Changing an antibody against a T9SS sorting domain

The target is a T9SS type A sorting domain-containing protein from Chitinophagaceae: MKKFYTFLILLLTLTTGSFAQQVSVEVNNIEVAIKIVRFFPNPASSVINFEFNGIDKSNSLQIYNFLGKKMSDELINNNRLTYNLDNYYRGLYIFQVRDRGGNIVESGKFQVIK

Its binding site spans strands and neighbouring loops. The starting binder is an antibody Fv: VH: QVQLVQSGAEVKKPGASVKVSCKASGYSLKDYPLSWVRQAPGQGLEWMGVIFHGVLILYAQKLQGRVTMTTDTSTSTAYMELRSLRSDDTAVYYCARGENDKISVWGQGTTVTVSS VL: DIQMTQSPSSLSASVGDRVTITCRASEDIDYQLSWYQQKPGKAPKLLIYAADNLETGVPSRFSGSGSGTDFTLTISSLQPEDFATYYCQQYVTLITFGQGTKLEIK

In silico complex, binder last:
């Protein structure tokens, strides 16, 4: 307890100038990690929208159901993709943004309610 | 051919942990969900959780807090770790791959025995 | 949680019999149900997925039907290799298995 508390205090005092820089960098990294894909509504019932910002047009958006059925695989050639959910069962779905090499750039989950 | 090969049988004491491995071949772990299912002697199948690499990890409520599922794509291996083992954790543990509305590929099973 | 209740828990039948096993979900699961066969010491084997789709390599004497909450597995003419335990399984938001139906030789 004393060593942990002393280490924390020492870290804060030694990095006063660097602390502001470190906090700024971490915040920026967090913002970069969060920024690429917005999806809504969630839960969704009739439609779901995916909005992209600063994404490579050669990337794809893939949607899967909970048991790995590929529901969609489209190139991201627009700032927004909209999906009609009439043929989706209620349940949990996964999306993945993949680059040309198949690497996952961003992913998430959404729920379909009926 | 898609195949799942699991680690060998384990004998553990109560309070220990066990980590079962599941090596995938013929596909990439990051592309498909993998479930873990267990079966106690003479009992039915019990779902433990699912991992979709980098996207989703869900655990059965009963096991929340005691189970961790991970993947290592560089070795094409999934892991299930169950902590604070009890005698009623004695079971055969299976990994199973989801694809296209089905779970058709199962590992051979790993017997874990928890006894004093 | 979605509970899956199988009926019967066990049954005895003869080779050549028509066998019916039922599975009831506690809430609407649409078509999101699979059937498995399991023999002692073996991993489960998928028979039917999405309620009524026969898995590749499964004999045509197996069929699935139903939607919503009530589902049926049918074996039209029982064979010696069909004596096993059968499980239904739903996958709407989580995965839940029925308790199993043991099919024994009469």

Numbering runs sequentially along each chain. Antibody residues are labelled heavy or light, and all others belong to the target. The structures here are computed, so every effect on binding is a prediction rather than a measurement. Each trial is compared with the baseline, the best design so far.

Q: Heavy L56 touches L92, I94 and K109, while heavy D101 hydrogen-bonds to N65 and forms a salt bridge with K69. What happens with L to I at position 56 and D to F at position 101?

A: Predicted binding is far weaker. The complex cannot be modelled reliably, so contacts offer no explanation, though phenylalanine cannot make aspartate's polar bonds.

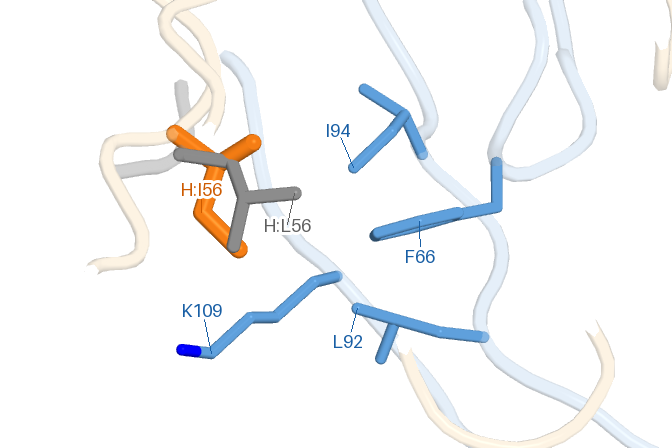
L to I at heavy position 56, overlaid on the earlier pose near F66, L92, I94 and K109 (old side chain gray, new orange, target blue). Throughout, dashed lines are the polar contacts of just the one model drawn; the text follows the consensus of the predictions, so the two can differ.

Q: Heavy V55 rests against I94, Q96 and S107, and light Y91 against L67. What about V to S at position 55 and Y to W at position 91?

A: Predicted affinity increases greatly, and both changes enter the baseline. Light W91 covers N65, F66 and L67. Heavy S55 makes little contact, but heavy H53 now reaches Y64 and Q96, and heavy F52 reaches F66. The broader ring, a resettled heavy loop, or both may be responsible.

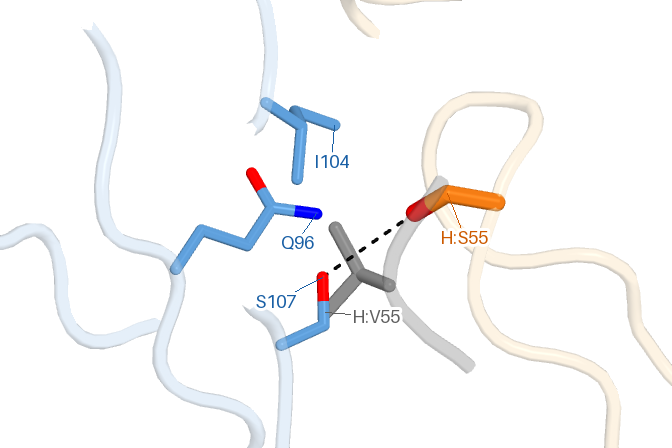
V to S at heavy position 55, with Q96, I104 and S107.

Q: Heavy K30 bonds to R98 through its backbone, and heavy I103 touches L67. What follows from K to R at position 30 and I to L at position 103?

A: Predicted binding is about the same, so the baseline stays. Both conservative changes keep those contacts, and a new hydrogen bond from heavy R30 to N103 brings no evident gain.

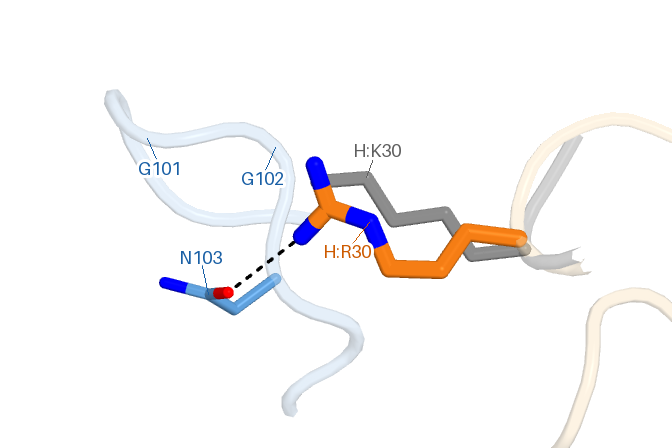
K to R at heavy position 30, with G101, G102 and N103.

Q: Heavy S55 grazes Q96, I104 and S107. Light V92 touches R90 and shares a backbone hydrogen bond with L92. How do S to G at position 55 and V to I at position 92 fare?

A: They are expected to hurt. Light I92 keeps valine's contacts, but heavy H53 loses its bonds to Q96 and R98, perhaps because glycine loosens that loop.

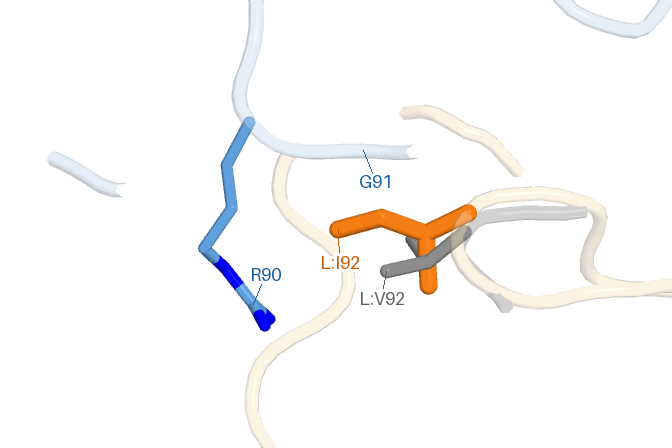
V to I at light position 92, with R90 and G91.

Q: Heavy K30 has its backbone bond to R98, and heavy F52 lies against Y64, F66 and I94. What about K to S at position 30 and F to I at position 52?

A: This design is predicted to bind worse. Heavy S30 loses the bond, and heavy I52 misses Y64, suggesting that isoleucine spans this hydrophobic patch less well.

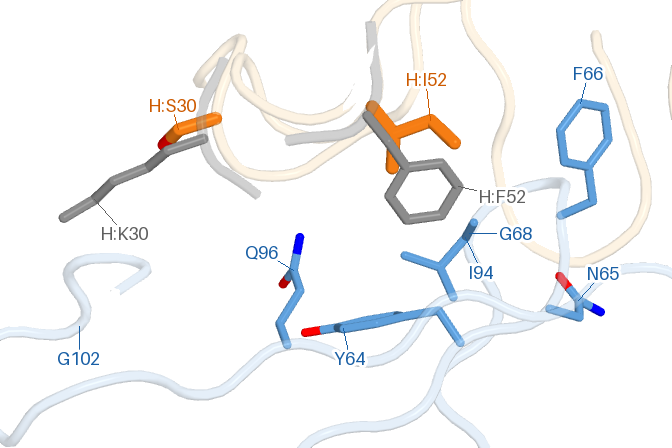
F to I at heavy position 52 and K to S at heavy position 30, with Y64, F66 and I94.

Q: Light Y31 touches Y89, and light L94 touches F66. What do Y to F at position 31 and L to F at position 94 do?

A: Predicted affinity hardly moves, and neither is kept. Both contacts persist, and light F94 also reaches L92. The lost hydroxyl and added bulk may matter little, or cancel out.

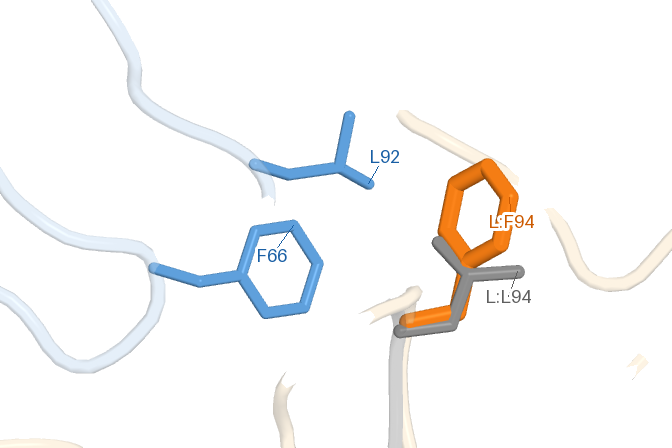
L to F at light position 94, with F66 and L92.

Q: Heavy N100 skims N65, L67, G68 and K69, while light V92 contacts R90 and L92. What happens with N to Y at position 100 and V to E at position 92?

A: Predicted affinity decreases. Heavy Y100 gains backbone bonds and light E92 forms a salt bridge with R90, while light E27 loses its own. Another acid may be costly among the light chain's negative charges.

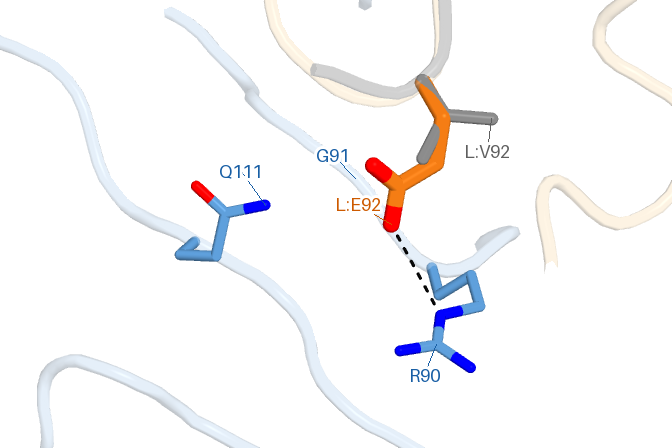
V to E at light position 92, with R90, G91 and Q111.

Q: Heavy D31 forms a salt bridge with R98, and light V92 leans on R90. What about D to Q at position 31 and V to W at position 92?

A: The result is expected to be a much weaker binder. Heavy Q31 has no lasting contact. Light W92 adds G91, but light D30 leaves Y89. The lost charge pair and tryptophan's bulk could both contribute.

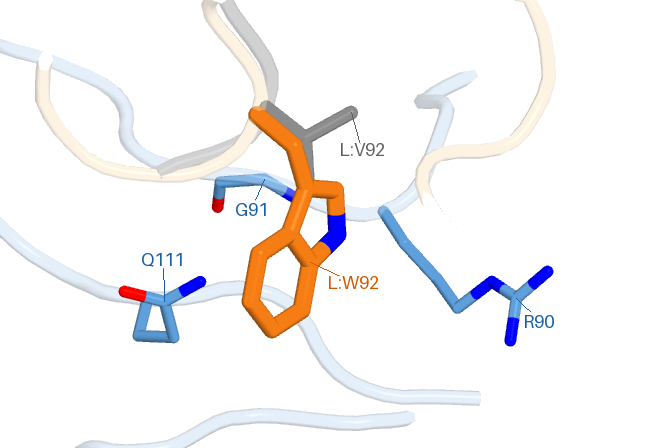
V to W at light position 92, with R90, G91 and Q111.

Q: Heavy H53 touches Y64 and hydrogen-bonds to Q96 and R98, while light V92 meets R90 and L92. How do H to I at position 53 and V to H at position 92 fare?

A: Predicted binding is much weaker. Heavy I53 only brushes I104, and light H92 bonds to the backbone of R90 but no longer to L92. The lost hydrogen bonds are a likely cause.

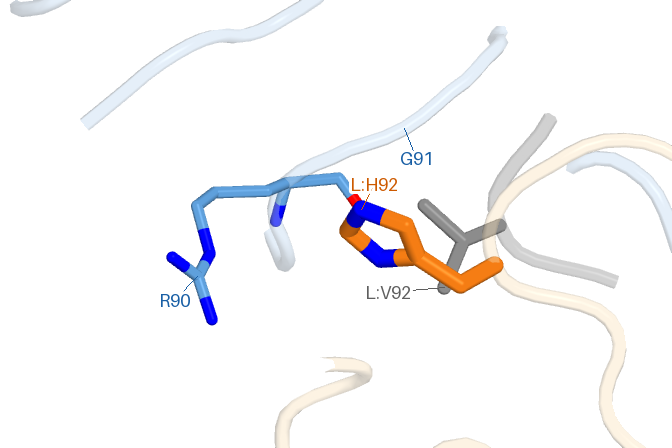
V to H at light position 92, with R90 and G91.

Q: Heavy N100 lightly meets the loop around L67, and light E27 forms a salt bridge with R90. What follows from N to P at position 100 and E to M at position 27?

A: Predicted affinity is essentially unchanged, and the baseline stands. Heavy P100 touches K69. Light D28 takes over the bridge to R90, which may compensate for the missing glutamate.

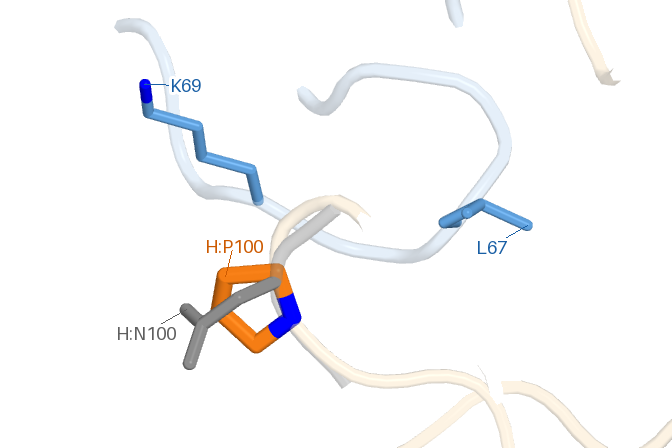
N to P at heavy position 100, with L67 and K69.

Q: Heavy E99 shares a backbone bond with L67, and light I95 touches F66. What do E to T at position 99 and I to T at position 95 do?

A: Together they are expected to hurt. Both contacts survive, but heavy L58 leaves F66 and heavy F52 leaves Y64. A smaller, polar threonine may enclose F66 less well.

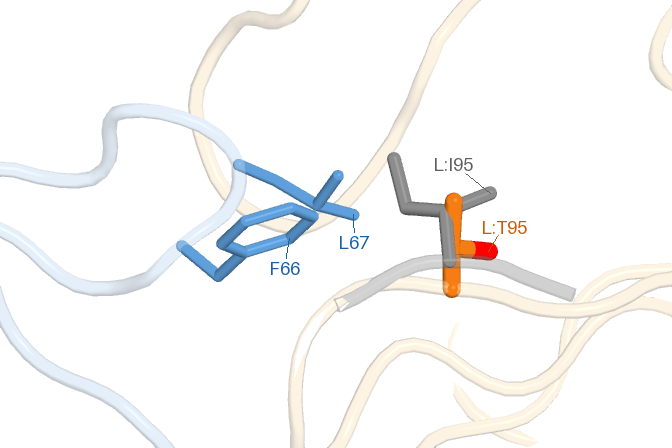
I to T at light position 95, with F66 and L67.

Q: Heavy E99 bonds to the L67 backbone, and light D30 sits against Y89. What about E to V at position 99 and D to Y at position 30?

A: Predicted binding is weaker. The backbone bond holds and light Y30 adds R90, but heavy F52 loses Y64 and heavy H53 loses its bond to R98. These indirect losses may outweigh the gain.

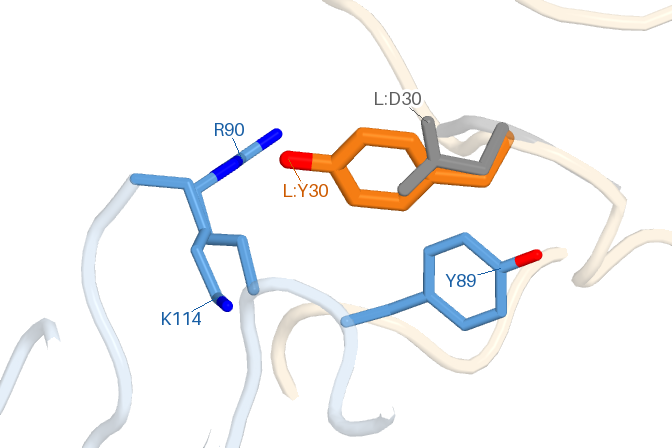
D to Y at light position 30, with Y89, R90 and K114.

Q: Heavy G98 and heavy N100 make only faint contact around L67. What happens with G to W at position 98 and N to R at position 100?

A: Predicted affinity decreases. Heavy W98 meets F66 and L67, and heavy R100 bonds to L67 and touches K69, but heavy K30 and heavy E99 lose backbone bonds. Tryptophan may displace the loop, and arginine may repel K69.

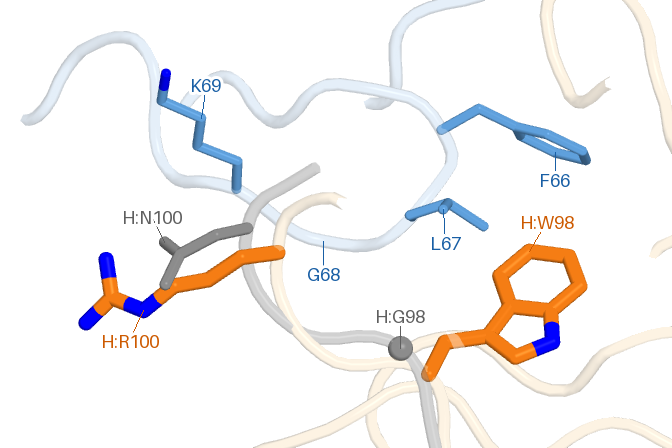
G to W at heavy position 98 and N to R at heavy position 100, with F66, L67 and K69.

Q: Heavy F52 spans Y64, F66 and I94, and heavy D101 hydrogen-bonds to N65. How do F to P at position 52 and D to G at position 101 fare?

A: The design is predicted to bind far worse. Heavy P52 keeps only I94, heavy H53 loses its hydrogen bonds, and heavy G101 trades N65 for the L67 backbone. Proline may distort its loop, and glycine has no side chain to offer N65.

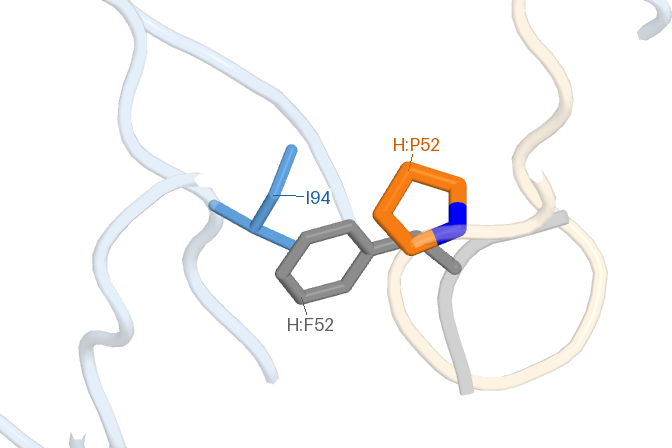
F to P at heavy position 52, with I94.

Q: Heavy D101 bonds to N65, and light V92 contacts R90 and L92. What do D to N at position 101 and V to S at position 92 do?

A: Predicted binding is stronger, and both changes join the baseline. Heavy N101 keeps the N65 bond without a charge, light S92 bonds to the backbones of R90 and L92, and light D28 takes over the R90 salt bridge. Neutral polar groups may fit these spots better, though neither change is tested alone.

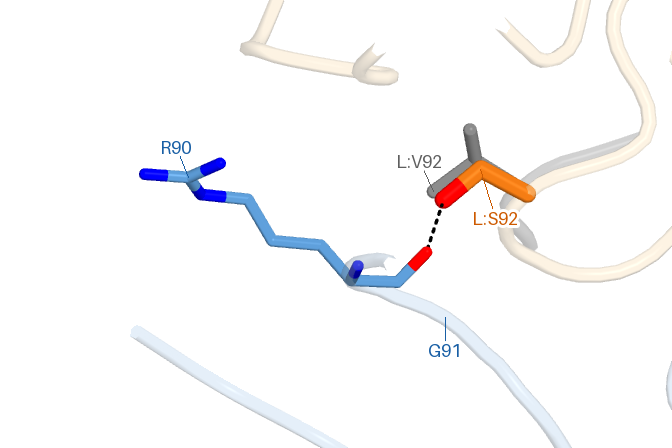
V to S at light position 92, with R90 and G91.

Q: Heavy P33 rests on L67 and G68, and heavy F52 on Y64, F66 and I94. What about P to R at position 33 and F to Y at position 52?

A: Predicted affinity decreases sharply. No dependable structure emerges, so crowding by the long arginine or the added hydroxyl is only a guess.

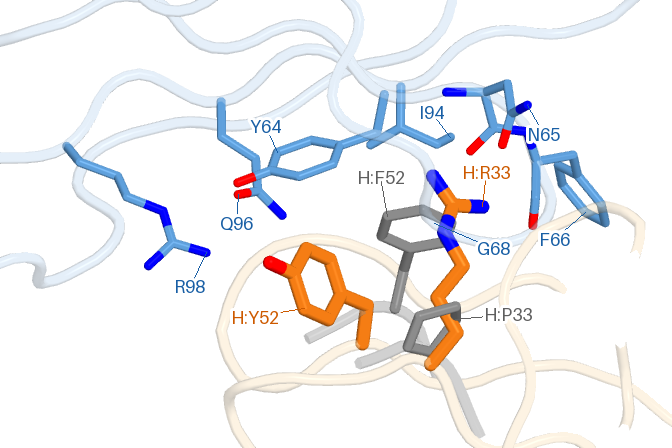
P to R at heavy position 33 and F to Y at heavy position 52, overlaid on the earlier pose near Y64, F66, G68 and I94.

The best design carries heavy S55, heavy N101, light W91 and light S92, and is predicted to bind far better than the start: VH: QVQLVQSGAEVKKPGASVKVSCKASGYSLKDYPLSWVRQAPGQGLEWMGVIFHGSLILYAQKLQGRVTMTTDTSTSTAYMELRSLRSDDTAVYYCARGENNKISVWGQGTTVTVSS VL: DIQMTQSPSSLSASVGDRVTITCRASEDIDYQLSWYQQKPGKAPKLLIYAADNLETGVPSRFSGSGSGTDFTLTISSLQPEDFATYYCQQWSTLITFGQGTKLEIK

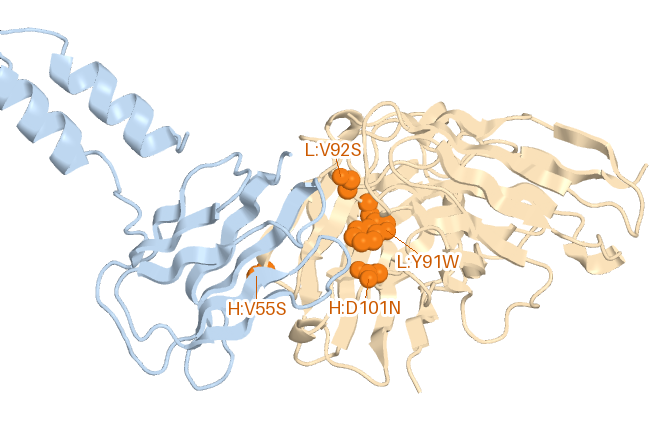
The final complex, with the target pale blue, the antibody pale orange and the changed side chains as orange spheres.

The predictions favor a hydrophobic enclosure for F66 and L67, built from heavy P33, heavy F52, light W91, light I95 and their neighbours. Around it, they favor heavy H53 bonding to Q96 and R98, a neutral amide at heavy position 101 for N65, and light-chain acids such as light D28 and light D30 beside R90. Small, polar serine appears to suit heavy position 55 and light position 92.

Because the changes come in pairs, single-position lessons remain inferences. Still, the predictions argue against replacing heavy F52 or heavy H53, enlarging light position 92, or adding bulky contacts at the cost of existing hydrogen bonds.